Our target is a plastid lipid-associated protein/fibrillin conserved domain-containing protein from an unclassified Synechococcus, or possibly one domain of it: MTITTLDQLSHKEVLAMEKGARKNGTGISPSMLIGRWCPRKLWTAGQDQANALQSFVLNLLGAELLIENSSAPMAEPLQLSNAVRIGPLILRFRGPGWFSGRRPLLQFRFDELELRLGPWLLFKLQLPKPEPRRTPFFAVIGVNPRGWLLARGRGGGLALWQCQNA

Our starting binder is a 76-residue minibinder: MNIEYLVVSVLLDIEKDGKIYKLQAFIDFDKSEEGGYDVYVQVKDGKEVYFVDFLSDKEDYEEIMKEVVEEIKKVI

The binder lays its strands across a mixed site. The target offers a hydrophobic patch at Leu105 and Phe137, basic side chains including Arg22, Arg103 and Arg154, and a loop through Gly155 that leads to Gly156. The structures here are computed rather than measured, so every effect on binding is a prediction. Substitutions are always in the binder, and each mutant is compared with the parent sequence, meaning the best design up to that point.

We begin with p.Leu55Glu, on the fourth strand, where leucine rests against the target's Arg22. The modelled interaction is essentially unchanged, so we keep the parent sequence. Glutamate still touches Arg22 and adds a salt bridge to the target's Lys19, but an exposed ion pair may barely repay the cost of shedding water.

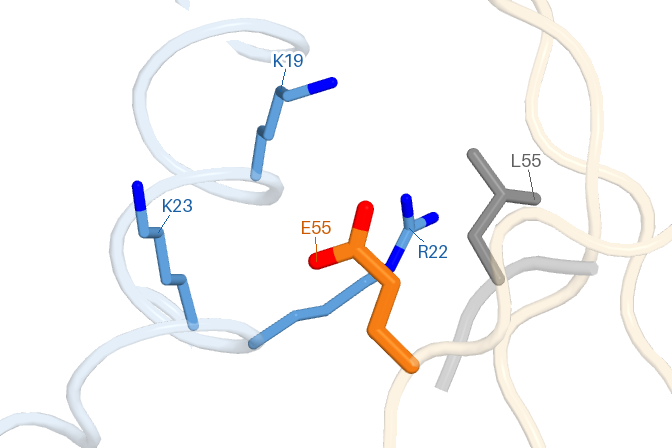
The site of p.Leu55Glu with the target's Lys19, Arg22 and Lys23, showing the old side chain in gray, the new in orange and target residues in blue. Throughout, dashed lines are the polar contacts of just the one model drawn; the text counts only contacts that most of the models share.

Next is p.Asp30Asn, on the second strand, where aspartate hydrogen-bonds to the backbone of the target's Gly156. This is predicted to stabilize the complex, and Asn30 enters the parent sequence. The hydrogen bond survives, while the binder's Tyr40 gains contact with the target's Ala139 and its Gln42 hydrogen-bonds to the target's Gln107. A neutral amide is probably easier to place against backbone than a charged carboxylate.

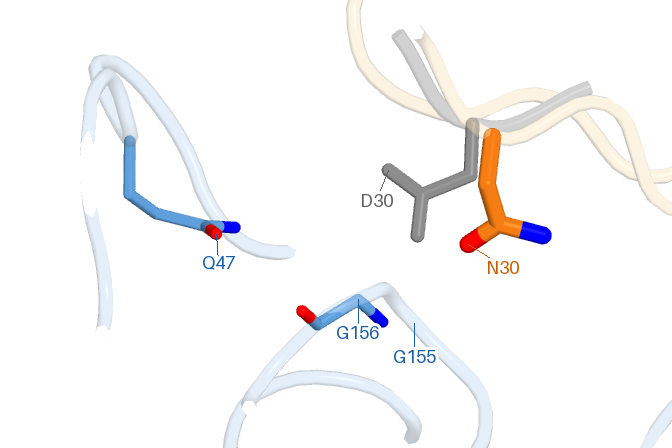
The substitution p.Asp30Asn near the target's Gln47, Gly155 and Gly156.

Now we combine p.Tyr40Asp and p.Phe51Ser. Tyr40, on the third strand, lies against the target's Phe137 and Ala139, and Phe51, on the fourth, against its Ser100 and Gln107. The mutant is predicted to bind far worse, with no reliable placement on the target. Trading both rings for small polar groups plausibly leaves the hydrophobic patch uncovered, though we cannot apportion the loss.

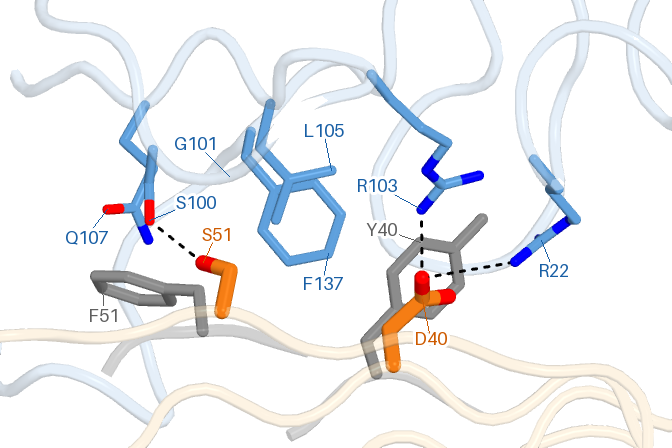
The pair p.Tyr40Asp and p.Phe51Ser with target residues including Ser100, Leu105, Gln107 and Phe137.

What about p.Glu34Asp with p.Leu55Ala? In the parent sequence, Glu34 reaches from a loop to form a salt bridge with the target's Lys19, and Leu55 meets its Arg22. The pair is computed to be strongly unfavorable, and the binder's position becomes uncertain. Both side chains are shorter and may fall short of the target's basic helix.

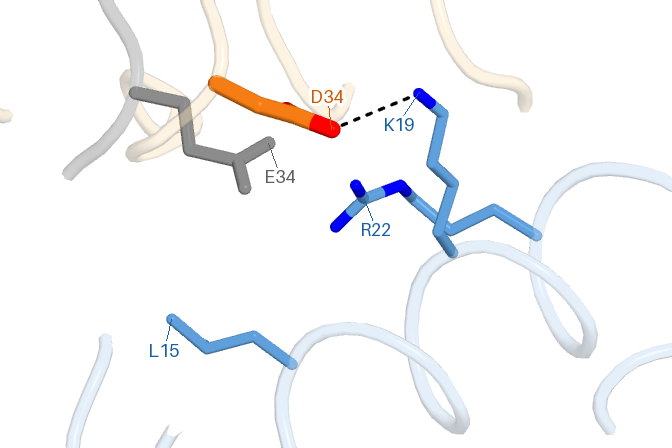
The substitution p.Glu34Asp with the target's Leu15, Lys19 and Arg22.

We then pair p.Asp53Thr with p.Leu55Ala. Asp53, also on the fourth strand, forms a salt bridge with the target's Arg103, close to where Leu55 meets Arg22. The modelled interaction gets much weaker, and no dependable bound arrangement emerges. Losing the charge pair is a reasonable explanation, but alanine at 55 is shared with the previous mutant and could contribute to both results.

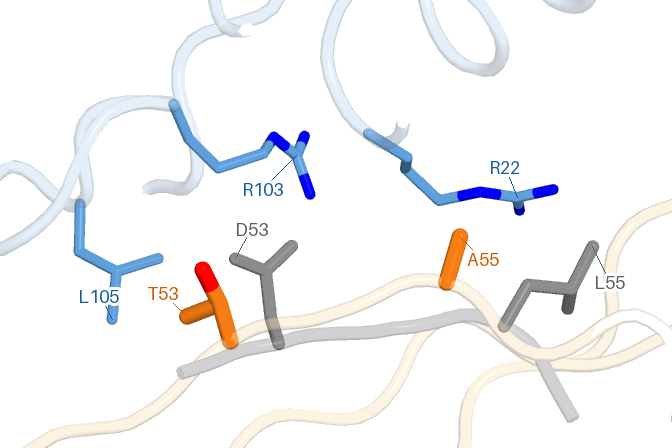
The pair p.Asp53Thr and p.Leu55Ala with the target's Arg22, Arg103 and Leu105.

Consider p.Tyr5Arg with p.Glu33Ile. Tyr5, on the first strand, leans on the target's Gln54 and Gly155, while the loop residue Glu33 touches and hydrogen-bonds to its His11. This mutant is predicted to bind worse, and its docking is too uncertain to show new contacts. Arginine may be unwelcome so near the target's Arg154, although the isoleucine could also matter.

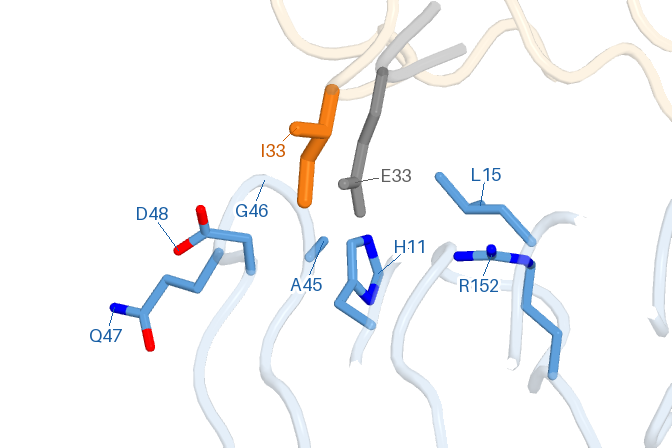
The substitution p.Glu33Ile with target residues including His11, Leu15 and Arg152.

Staying near the amino terminus, we take p.Glu4His and p.Tyr5His. Glu4 only grazes the target's Gly46, whereas Tyr5 contacts Gln54 and Gly155. The combination is predicted to destabilize the complex. His4 finds no lasting partner, and His5 keeps only Gly155. The binder also loses the hydrogen bonds from Asn30 to Gly156 and Gln42 to Gln107, and the salt bridge from Glu34 to Lys19. Perhaps the smaller, more polar ring lets the binder shift.

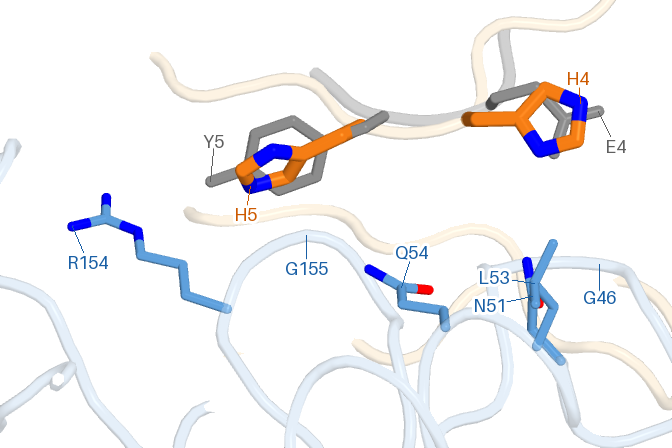
The pair p.Glu4His and p.Tyr5His with target residues including Gly46, Gln54 and Gly155.

With p.Tyr40Arg and p.Phe51Thr, we return to the rings that cover the target's Phe137 and Ala139, and its Ser100 and Gln107, respectively. The result is computed to be highly unfavorable, leaving no trustworthy binding geometry. Arginine is long enough to replace tyrosine, but its charge probably suits neither the hydrophobic patch nor the basic surroundings. Threonine's share is unknown.

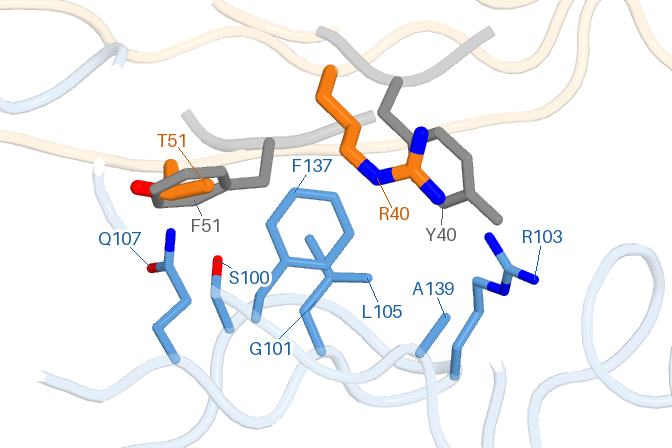
The pair p.Tyr40Arg and p.Phe51Thr with target residues including Gln107, Phe137 and Ala139.

Another mutant joins p.Asp28Met to p.Tyr40Asp. Asp28, on the second strand, lies against the target's Arg154 in a salt bridge, and Tyr40 covers its Phe137 and Ala139. Predicted binding is far worse, again without a well-defined complex. Methionine cannot pair with arginine's charge, and aspartate cannot supply a broad nonpolar face, so either substitution could be responsible.

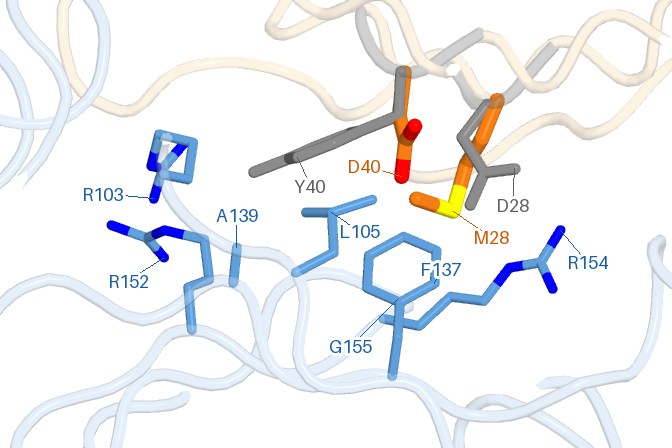
The pair p.Asp28Met and p.Tyr40Asp, laid onto the earlier design's pose, with target residues including Phe137, Ala139 and Arg154.

Now take p.Tyr40Asp with p.Phe51Ala, replacing the tyrosine on the target's Phe137 and Ala139 and the phenylalanine on its Ser100 and Gln107. This is predicted to destabilize the complex greatly, and the binder cannot be placed with confidence. Every mutant lacking Tyr40 has now fared badly, which points toward that ring, although it has never been changed alone.

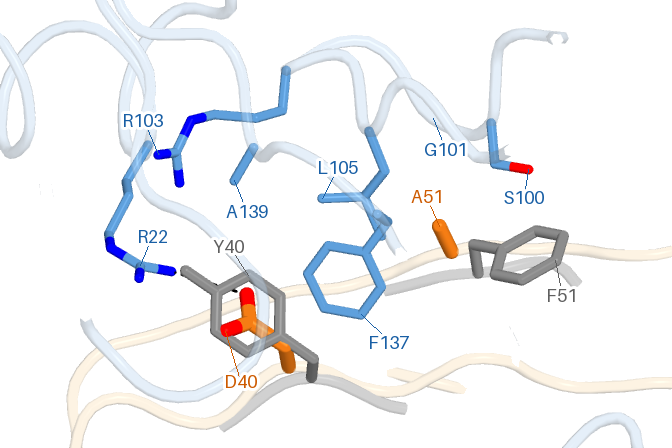
The pair p.Tyr40Asp and p.Phe51Ala with target residues including Ser100, Leu105, Phe137 and Ala139.

We move to p.Asn30Gln and p.Glu33Ala, whose original residues hydrogen-bond to the target's Gly156 backbone and His11, respectively. Predicted binding stays about level, and the parent sequence stands. Gln30 touches the target's Gly155 and bonds to that backbone instead, Ala33 hardly reaches His11, and the binder's Glu34 loses its salt bridge to Lys19. It seems that either amide can serve at 30, and that these loop contacts contribute little.

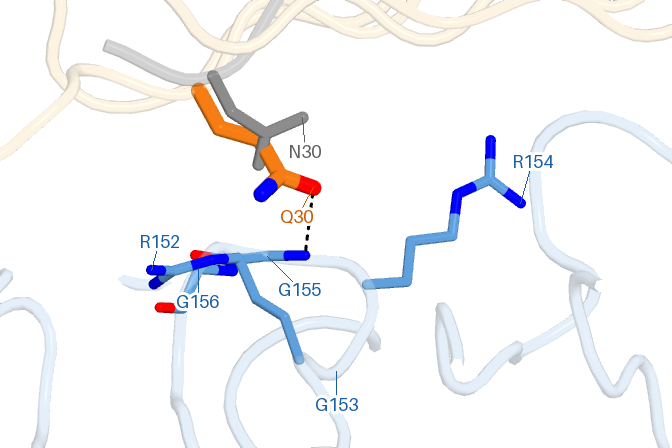
The substitution p.Asn30Gln with target residues including Arg154, Gly155 and Gly156.

Next come p.Tyr5Met and p.Asp38Ser. Tyr5 contacts the target's Gln54 and Gly155, and Asp38, on the third strand, pairs with its Arg22 while sitting near the like-charged Glu18. The computed effect is neutral, so neither is kept. Met5 retains both contacts and adds Arg154, and Ser38 hydrogen-bonds to Arg22. The binder's Glu33 gains a salt bridge to the target's Arg152, but Asp28 no longer packs against Arg154 and Asn30 loses its bond to Gly156. Gains and losses may simply cancel.

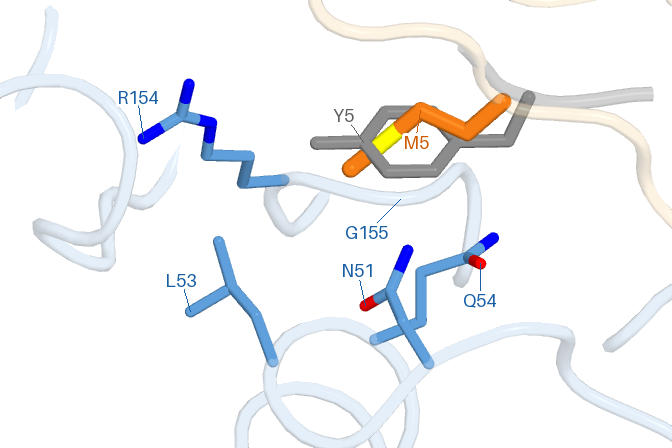
The substitution p.Tyr5Met with target residues including Gln54, Arg154 and Gly155.

Here we combine p.Phe51Ala and p.Leu55Glu, changing the residues that meet the target's Ser100 and Gln107, and its Arg22. The modelled interaction gets much stronger, and both join the parent sequence. Ala51 touches the target's Ser100 and Leu105, while Glu55 forms salt bridges with Lys19 and Arg22. Removing the bulky ring may let the strand settle closer. Glu55 alone made little difference in an earlier background, so the gain could reflect alanine or the two together. Notice also that Ala51 is accommodated here, with Tyr40 intact.

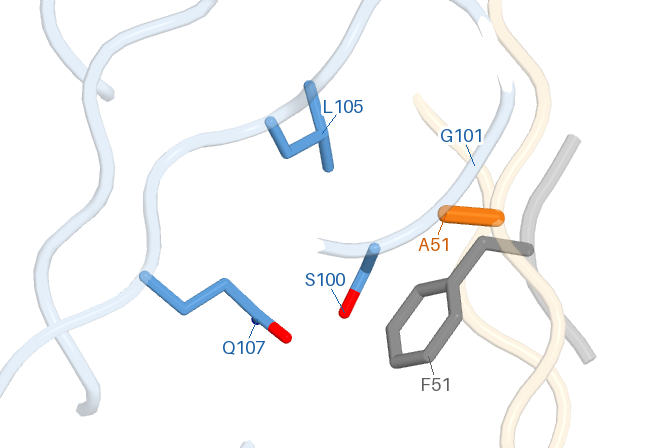
The substitution p.Phe51Ala with the target's Ser100, Gly101, Leu105 and Gln107.

We follow with p.Tyr5Phe and p.Gln42Met. Tyr5 still rests on the target's Gln54 and Gly155, and Gln42, on the third strand, hydrogen-bonds to its Gln107. The pair is computed to be favorable, and we carry both forward. Phe5 keeps its contacts and adds the target's Asn51, while Met42 exchanges the hydrogen bond for packing against Leu105 and Phe137. Fuller nonpolar coverage probably helps, though we cannot credit either substitution separately.

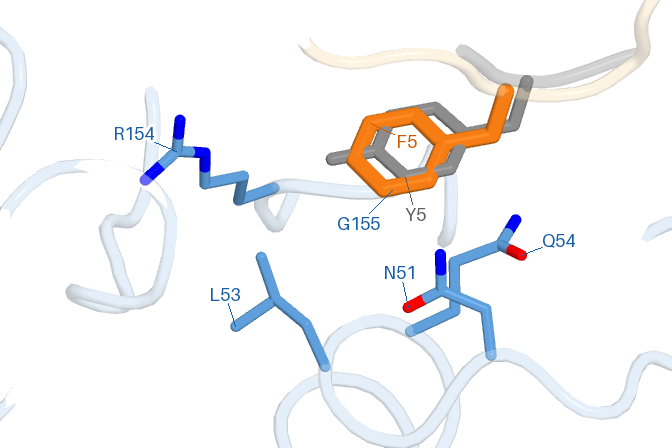
The substitution p.Tyr5Phe with target residues including Asn51, Leu53, Gln54 and Gly155.

Then come p.Phe26Met and p.Met42Ile. Phe26, on the second strand, contacts the target's Pro132 and Arg133, and Met42 covers its Leu105 and Phe137. This mutant is predicted to bind better and becomes the parent sequence. Met26 keeps only Pro132, while Ile42 retains both partners and adds Gln107. Isoleucine's branched side chain suits a strand and may present a firmer surface. The contacts do not explain any benefit from Met26.

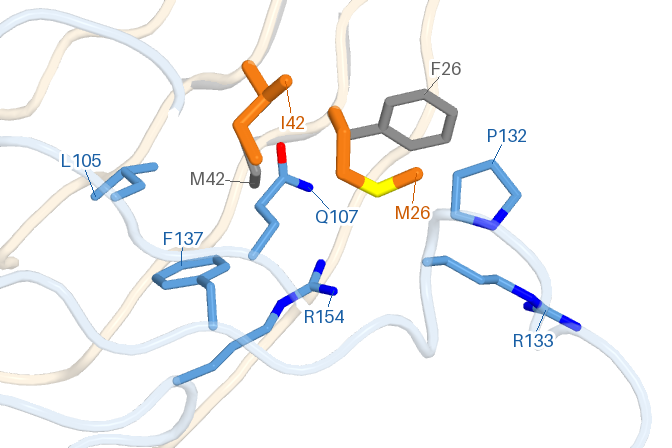
The pair p.Phe26Met and p.Met42Ile with target residues including Leu105, Gln107, Pro132 and Phe137.

What happens with p.Glu33Leu and p.Glu55Tyr? Glu33 touches the target's His11, and Glu55 lies against its Lys19 and Arg22, forming salt bridges with both. The modelled interaction hardly changes, and we retain the glutamates. Leu33 merely brushes the target's Ala45, and Tyr55 scarcely meets Arg22. Those exposed salt bridges therefore seem dispensable in this background.

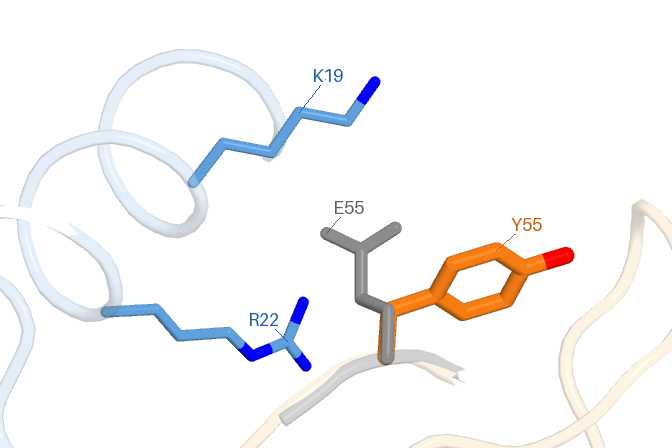
The substitution p.Glu55Tyr with the target's Lys19 and Arg22.

On the first strand, we try p.Phe5Met with p.Ser9Trp. Phe5 nestles among the target's Asn51, Leu53, Gln54 and Gly155, while Ser9 just skims its Arg133. The pair is predicted to destabilize the complex severely. Met5 keeps only Gln54, and Trp9 makes no more contact than serine did. Despite some gains in the binder's loop, Met26 leaves the target's Pro132 and Ile42 leaves its Phe137. Methionine at 5 was tolerated in an earlier mutant, so the bulky tryptophan may be displacing the binder, although the pairing prevents a firm assignment.

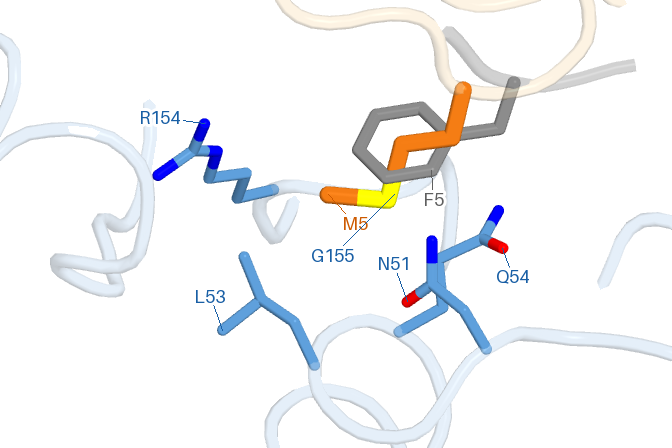
The substitution p.Phe5Met with target residues including Asn51, Leu53, Gln54 and Gly155.

The best design overall thus carries p.Tyr5Phe, p.Phe26Met, p.Asp30Asn, p.Gln42Ile, p.Phe51Ala and p.Leu55Glu. It is predicted to bind far better than the starting binder, with a confidently modelled interface.

Its sequence is: MNIEFLVVSVLLDIEKDGKIYKLQAMIDFNKSEEGGYDVYVIVKDGKEVYAVDFESDKEDYEEIMKEVVEEIKKVI

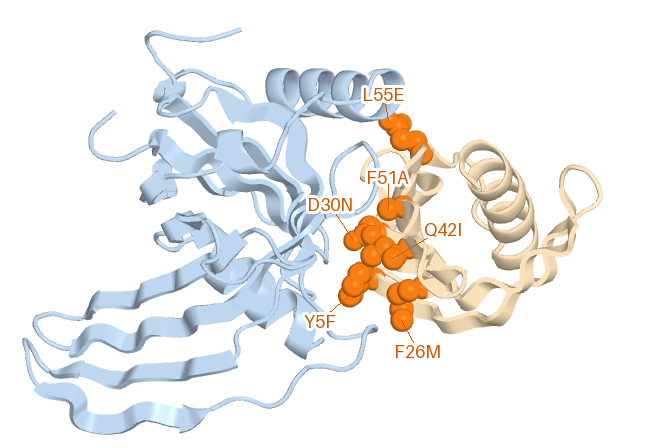
The whole final complex, with the target in pale blue, the binder in pale orange and side chains that differ from the start as orange spheres.

So what does this target want? The predictions favor a nonpolar center, with the binder's Tyr40 and Ile42 covering the target's Leu105 and Phe137, and a small alanine at 51 beside them. They favor phenylalanine at 5, against the target's Asn51, Leu53, Gln54 and Gly155, and accommodate methionine at 26 against Pro132. At 30 they prefer a neutral amide to aspartate, although Asn30 is not among the final design's steady contacts.

Around that center, acidic binder residues answer the target's positive charges: Asp28 meets Arg154, Asp53 meets Arg22 and Arg103, and Glu55 meets Lys19 and Arg22. The two aspartates look worth keeping, whereas the salt bridges at 55 and the side chain at 33 appear more negotiable.

The predictions argue against a charge at 40, arginine or histidine at 5, tryptophan at 9 and alanine at 55. Each of those warnings comes from paired substitutions, so it rests more firmly on the combination than on any single residue.